Target, a DUF7487 domain-containing protein from Marseilleviridae: MGRYKFKKFIFPSGKVVYIQGFEDKYLSVLLTEFSEEEILVCEEMPYYVPYFWYGKTRKYLPDFFIPSENLFIEVKSDHTFSRTKALERKTRAKLKACNELGYKTRLVVYKSRSSKDFSLFEEKEGRLRCPSENKANG

Starting minibinder: QPDDRLFPDPPATTRDAQGRPRWPDKPAEPPSALFSEDEVNELYRRHGSKLAVFAAIRRLLAQ

Modelled complex:
Amino acid sequence: MGRYKFKKFIFPSGKVVYIQGFEDKYLSVLLTEFSEEEILVCEEMPYYVPYFWYGKTRKYLPDFFIPSENLFIEVKSDHTFSRTKALERKTRAKLKACNELGYKTRLVVYKSRSSKDFSLFEEKEGRLRCPSENKANG
Amino acid sequence: QPDDRLFPDPPATTRDAQGRPRWPDKPAEPPSALFSEDEVNELYRRHGSKLAVFAAIRRLLAQ
Repeated sequence: MGRYKFKKFIFPSGKVVYIQGFEDKYLSVLLTEFSEEEILVCEEMPYYVPYFWYGKTRKYLPDFFIPSENLFIEVKSDHTFSRTKALERKTRAKLKACNELGYKTRLVVYKSRSSKDFSLFEEKEGRLRCPSENKANG
Repeated sequence: QPDDRLFPDPPATTRDAQGRPRWPDKPAEPPSALFSEDEVNELYRRHGSKLAVFAAIRRLLAQ
């Protein structure tokens, strides 16, 4: 994804947050499984996750966190995740850093801007699963 | 640049020795609630990253 502008997202309660890109699509999916009280969005994170990238320690705020599941979630498109190998490796470095701190991770990759279709990858104990292993759970 | 004082280092785990969550309670209002969409996007244009935007918002609210 290029640099998408921030957009308001309005929860069922009327609560307003700011999100970017495909995050609104996936937040709507999350709300079918969790209450809004169970979901932290990026701006609500109390911490950043440090990760190593190109010789430097960098800072990362995940898109969502589900405390009850100990789960960080990152949302990407095919363009922002796999357009280059460097983009893919950067995302994997961020998720690995979360896993090394003891958190579960979920990577959600949307096929296109207009598509509701996404691939879902989950990591526990340091390894991402591919969608074929999960049989299109998304 | 993000202000590191507003984003402390994360704990090594989400649970303490007693199995209790280490993550703080979610705030009642998101930090950006007092900002218009135009204001948030102006911060984004100036700072260039999502992390820097929300760090700037927290700094403004802490004054």

All structures and binding effects below were predicted by computation, and none is an experimental finding.

## Step 1: E37G, Y44F

Checked E37G and Y44F in silico; the prediction looked like a wash, so the starting design remained the incumbent. Binder Gly37 kept the backbone hydrogen bond to target Tyr18 but lost the packing there. Binder Phe44 stayed against target Phe6, losing Tyr4 and the hydrogen bond to Gln20, which suggested that the tyrosine hydroxyl was dispensable.

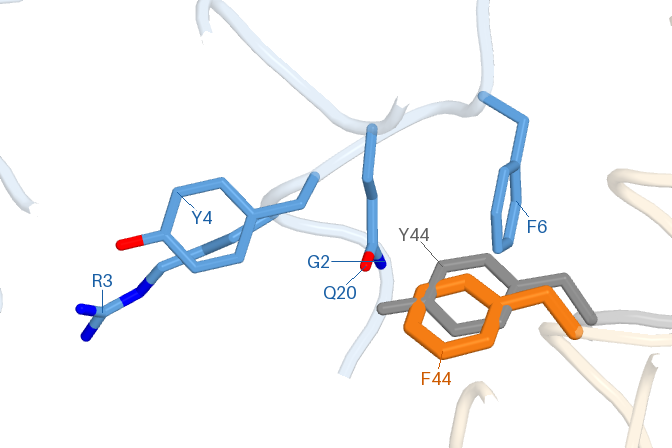
Y44F near target Tyr4, Phe6 and Gln20, with the old side chain gray, the new one orange and target residues blue. Dashes in these pictures mark polar contacts in a single prediction; the text follows the consensus of the predictions, so the two can differ.

## Step 2: F7L, T14L

With F7L and T14L, predicted affinity stayed about where it was, and neither was kept. In the binder's long loop, Leu7 traded target Tyr47 and Tyr48 for Pro46, while Leu14 added target Leu101 and Gly102. The gains may have offset the lost aromatic contacts.

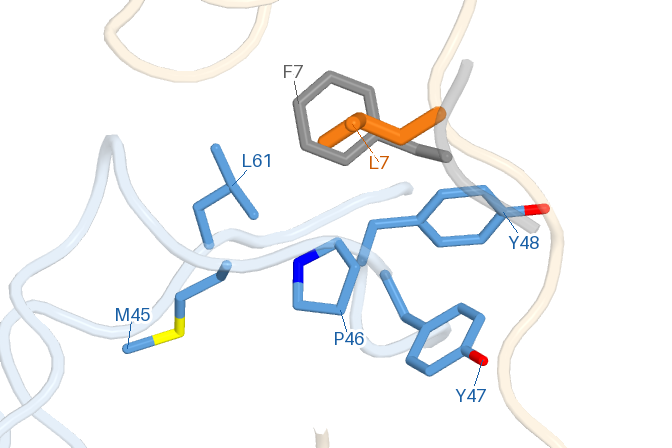
F7L beside target Pro46, Tyr47, Tyr48 and Leu61.

## Step 3: P10R

P10R: modelled binding held steady versus the incumbent, which stayed. Binder Pro10 had rested against target Tyr47, Tyr48, Pro50 and Leu101. Arginine kept Tyr47 and formed a backbone hydrogen bond with Tyr48, perhaps compensating for the lost packing.

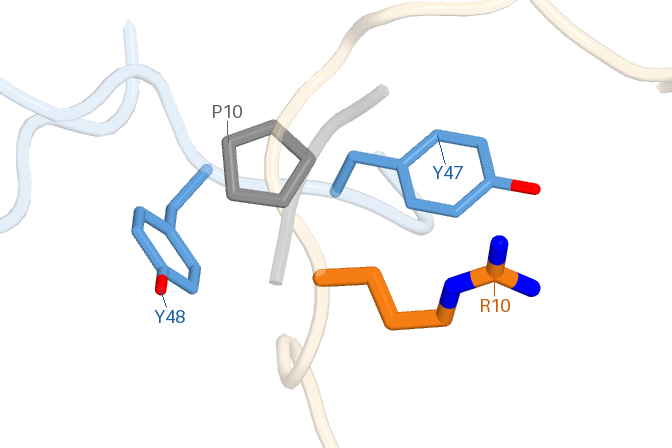
P10R near target Tyr47 and Tyr48, with the old binder overlaid on the new pose.

## Step 4: V53I, R58Q

Checked V53I and R58Q in silico; the pair looked like a predicted downgrade and was dropped. In the binder's second helix, Val53 had touched target Phe6, and Arg58 had hydrogen-bonded to the backbone of target Glu43 and Met45. The variant could not be placed reliably, so crowding by isoleucine and glutamine's shorter reach remained guesses.

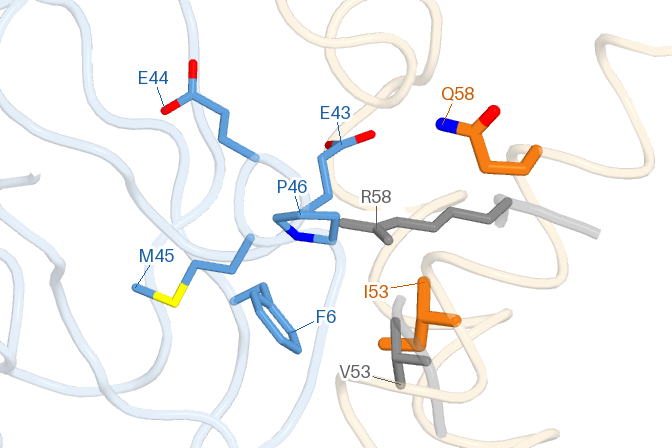
V53I and R58Q with target Phe6, Glu43 and Met45.

## Step 5: P2E, F54L

With P2E and F54L, computed affinity fell, and the incumbent stood. Binder position 2 had no lasting target contact either way. In the second helix, Leu54 kept target Cys42 and Glu43 but lost Phe6. Losing that ring-to-ring contact seemed the likelier cause, though it was not tested alone.

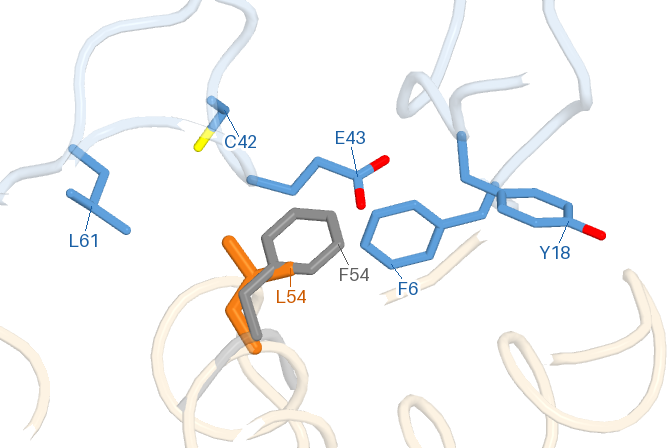
F54L facing target Phe6, Cys42 and Glu43.

## Step 6: K26E, K50H

K26E and K50H: predicted binding deteriorated sharply, and both were discarded. Binder Lys26 had hydrogen-bonded to the backbone of target Glu36 and Ile39, beside Glu37 and Glu44. Binder Lys50 had formed salt bridges with target Glu23 and Asp63. No trustworthy pose emerged, but removing positive charge from these acidic patches was a plausible cause.

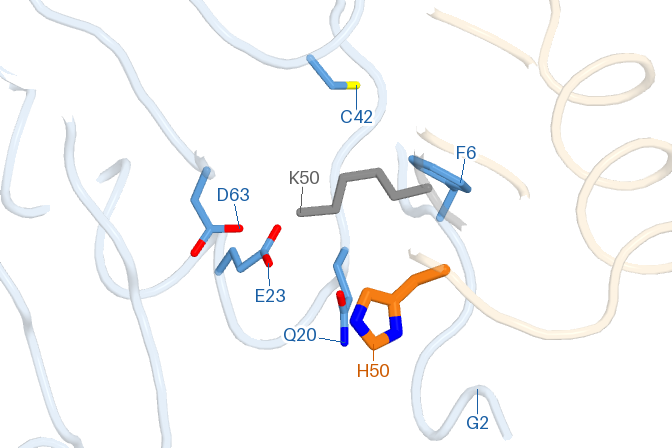
K50H near target Phe6, Glu23, Cys42 and Asp63.

## Step 7: P21N

Checked P21N in silico; it looked like an upgrade in predicted binding and became the incumbent. Binder Pro21, in the loop, had made no consistent contact. Asparagine lay against target Phe65 and hydrogen-bonded to Asn70, a natural partner for its amide. Binder Asp9 also swapped its hydrogen bond to target Tyr48 for a salt bridge with Lys59, so loop rearrangement may have contributed.

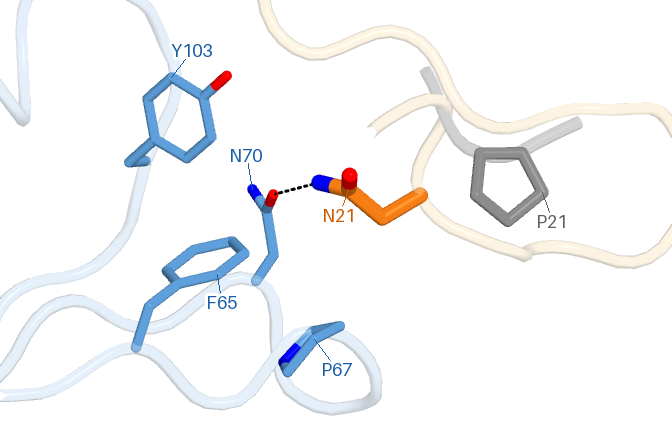
P21N beside target Phe65, Pro67 and Asn70.

## Step 8: T13E, W23F

With T13E and W23F, expected affinity hardly moved, and the incumbent stayed. Binder Glu13 lost threonine's faint contact with target Leu101 and Tyr103. The smaller ring of binder Phe23 kept target Pro46 and Phe65 but lost Phe72, the Tyr103 hydrogen bond and other contacts. New bonds elsewhere, including binder Arg15 to target Asn70, possibly compensated.

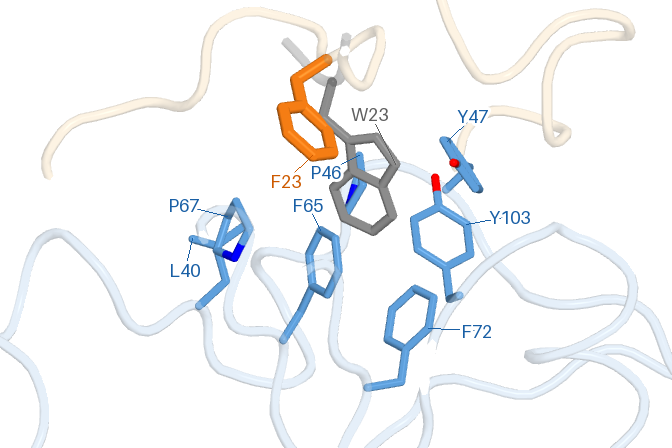
W23F among target Pro46, Phe65, Phe72 and Tyr103.

## Step 9: K26R, N41Q

K26R and N41Q: computed binding held level, and neither was carried forward. Binder Arg26 preserved the salt bridge that lysine made with target Glu44 in the incumbent. Gln41, in the binder's first helix, still hydrogen-bonded to the backbone of target Phe6 and added that of Lys5. Both conserved the original chemistry, which probably explained the tolerance.

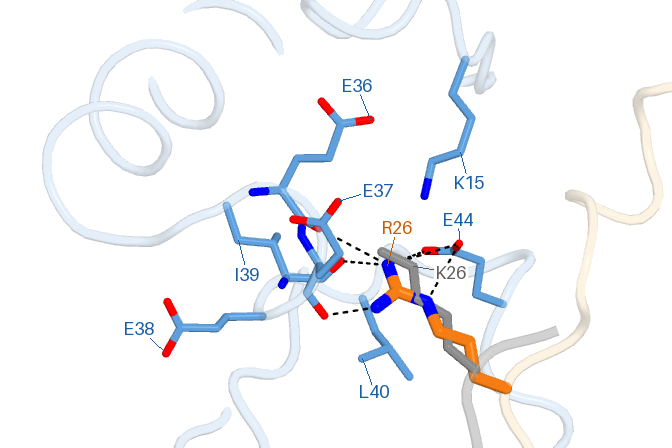
K26R near target Lys15, Glu36, Glu37 and Glu44.

## Step 10: P24H, L51F

Checked P24H and L51F in silico; the pair was a predicted upgrade and joined the incumbent. Binder His24 gave up target Pro46 and Tyr47 and only grazed Pro67. In the second helix, Phe51 kept target Tyr48 and Lys59 and exchanged Tyr60 for Leu61, losing a backbone hydrogen bond to Tyr48. A ring may have suited this largely hydrophobic patch, but neither change was isolated.

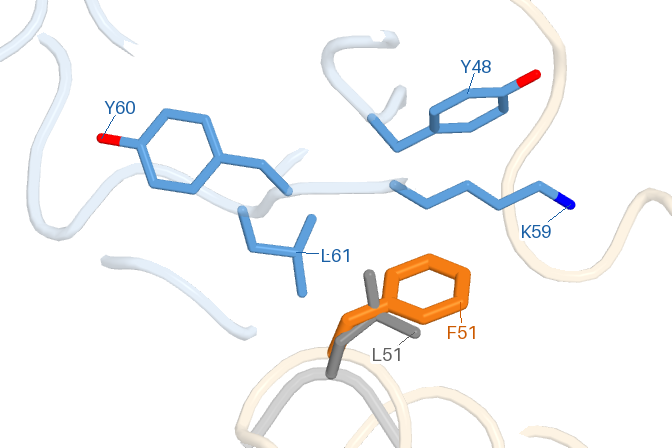
L51F against target Tyr48, Lys59, Tyr60 and Leu61.

## Step 11: F7P, T13L

With F7P and T13L, modelled affinity fell steeply, and the pair was rejected. Binder Pro7 lost phenylalanine's contacts with target Tyr47 and Leu61. The pose shifted, with binder Leu13 settling among target Tyr47, Phe72, Leu101 and Tyr103, while binder Asp9 let go of target Tyr48. The new hydrophobic contacts apparently could not repay the disruption of the loop.

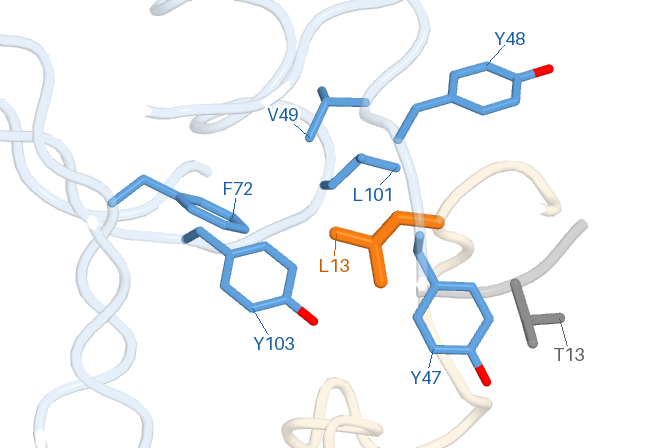
T13L near target Tyr47, Phe72, Leu101 and Tyr103, with the old binder overlaid on the new pose.

## Step 12: F7Q, K26D

F7Q and K26D: predicted binding deteriorated greatly versus the incumbent, which was retained. Binder Gln7 lost target Tyr47 and Leu61 and merely brushed Tyr48. Binder Asp26 came away from target Leu40 and Glu44, plausibly through charge repulsion. Either the lost hydrophobic side chain or the reversed charge could have dominated.

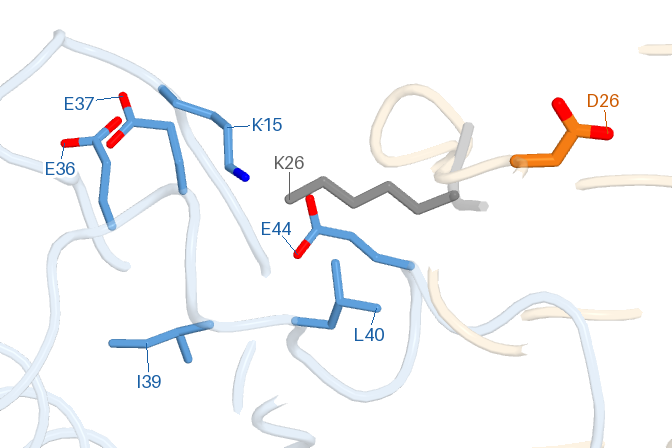
K26D near target Glu36, Glu37, Leu40 and Glu44.

## Step 13: W23F, F54Y

Checked W23F and F54Y in silico; the prediction pointed to a downgrade, and both were dropped. Binder Phe23 lost target Tyr48, Val49 and the hydrogen bond to Tyr103. Binder Tyr54 gained a hydrogen bond to the backbone of target Tyr18 but lost Leu61. W23F had been tolerated in step 8, casting suspicion on the added hydroxyl, although the background and partner change differed.

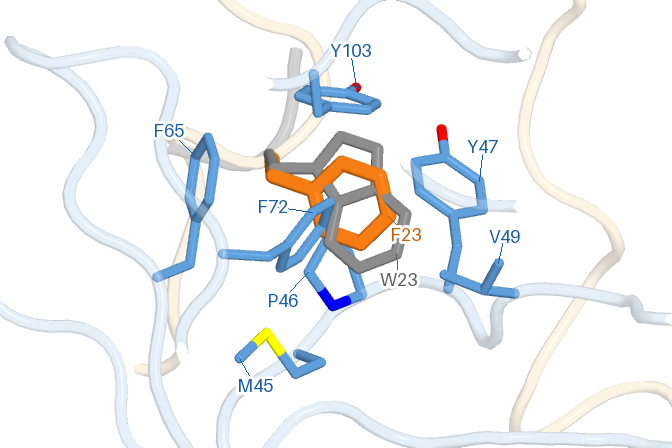
W23F among target Tyr47, Val49, Phe65 and Tyr103.

## Step 14: P8R, Y44R

With P8R and Y44R, predicted affinity rose, giving a new incumbent. Binder Arg8 kept target Tyr47 and added backbone-to-backbone hydrogen bonds with Pro46 and Tyr48; unlike proline, arginine has a backbone NH to donate. Binder Arg44 stayed on target Phe6 and traded Gln20 for Lys5. The backbone pairing seemed the likelier benefit, but the changes were only tested together.

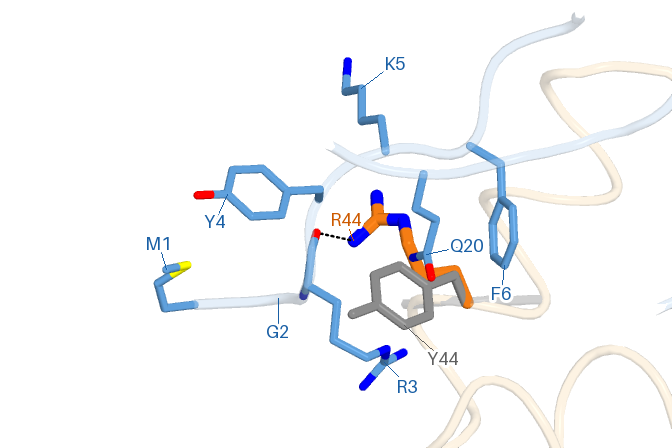
Y44R beside target Lys5, Phe6 and Gln20.

## Step 15: D25E, K50Y

D25E and K50Y: modelled binding deteriorated, and the incumbent stayed. Binder position 25 remained at the fringe of the interface. Binder Tyr50 kept target Phe6 and Cys42 and hydrogen-bonded to Gln20 and Glu23, but the salt bridges with Glu23 and Asp63 vanished. Consistent with step 6, this acidic site seemed to prefer a positive charge.

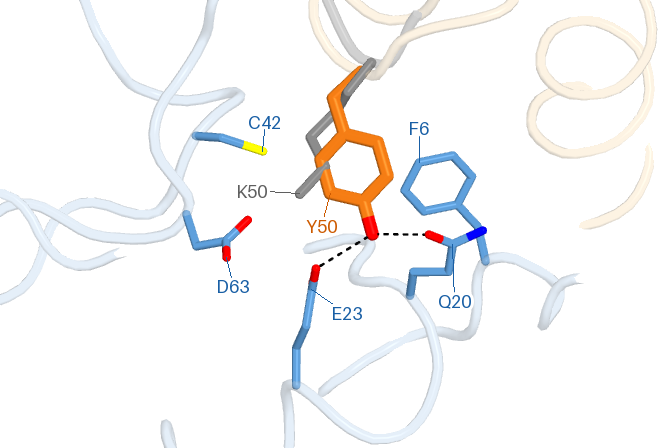
K50Y facing target Gln20, Glu23 and Asp63.

## Step 16: T13L, A28L

Checked T13L and A28L in silico; they looked like a large predicted downgrade and were discarded. Binder position 28 stayed off the target. Binder Leu13 pressed against target Leu101 and Tyr103, while its neighbor Thr14 lost target Gly102 and Tyr103. These modest shifts did not explain so large a fall, though T13L had also featured in step 11.

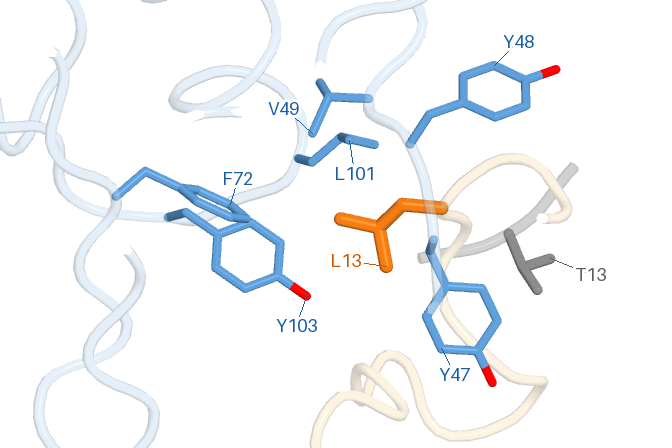
T13L near target Leu101 and Tyr103, with the old binder overlaid on the new pose.

## Step 17: A28L, P31V

With A28L and P31V, computed affinity fell, and neither was kept. This time binder Leu28 lay along target Glu44, Met45 and Pro46, with a backbone hydrogen bond to Glu44. Binder Val31 reached target Tyr18 and hydrogen-bonded through its backbone to Glu43. However, binder Asn21 lost target Phe65 and Pro67, suggesting that the local gains unseated another part of the loop.

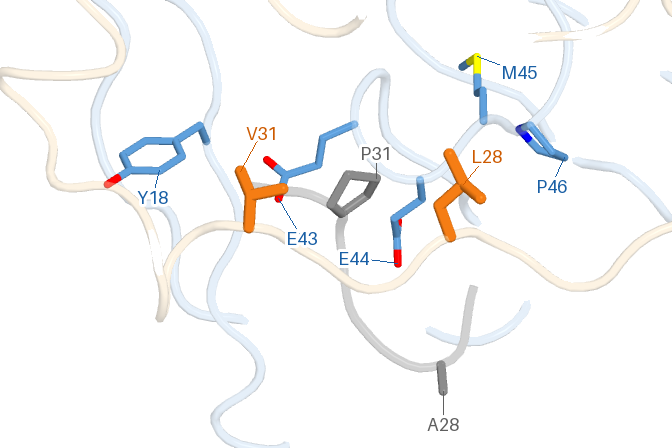
A28L and P31V near target Tyr18, Glu43, Glu44 and Pro46, with the old binder overlaid on the new pose.

## Overall best

The best design came from step 14 and carried P8R, P21N, P24H, Y44R and L51F. It was predicted to bind far better than the start, with a confidently modelled interface.

Final sequence: QPDDRLFRDPPATTRDAQGRNRWHDKPAEPPSALFSEDEVNELRRRHGSKFAVFAAIRRLLAQ

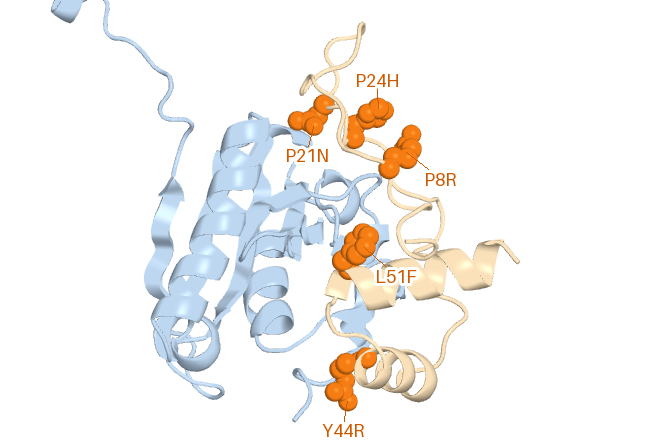
The final complex, with the target pale blue, the binder pale orange and side chains that differ from the start as orange spheres.

## What the predictions favored

Along the binder's loop, the predictions favored a hydrophobic residue at 7 near target Leu61, a backbone at 8 free to pair with target Pro46 and Tyr48, and asparagine at 21 for target Asn70. Only that last gain was isolated. Binder Trp23 sat among target Tyr47, Phe65, Phe72 and Tyr103, while lysine or arginine suited binder position 26 beside target Glu44.

In the helices, they favored binder Lys50 between target Glu23 and Asp63, binder Phe51 against target Tyr48 and Leu61, and binder Phe54 against target Phe6. Binder Val40, Asn41, Arg44 and Val53 also surrounded that ring, and binder Arg58 held the target's backbone at Glu43 and Met45.

Judging from paired changes, the predictions disfavored binders with an acid at 26, a neutral residue at 50, proline or glutamine at 7, leucine at 13 or 28, leucine or tyrosine at 54, or V53I with R58Q. Added contacts often brought no predicted benefit when established ones were lost.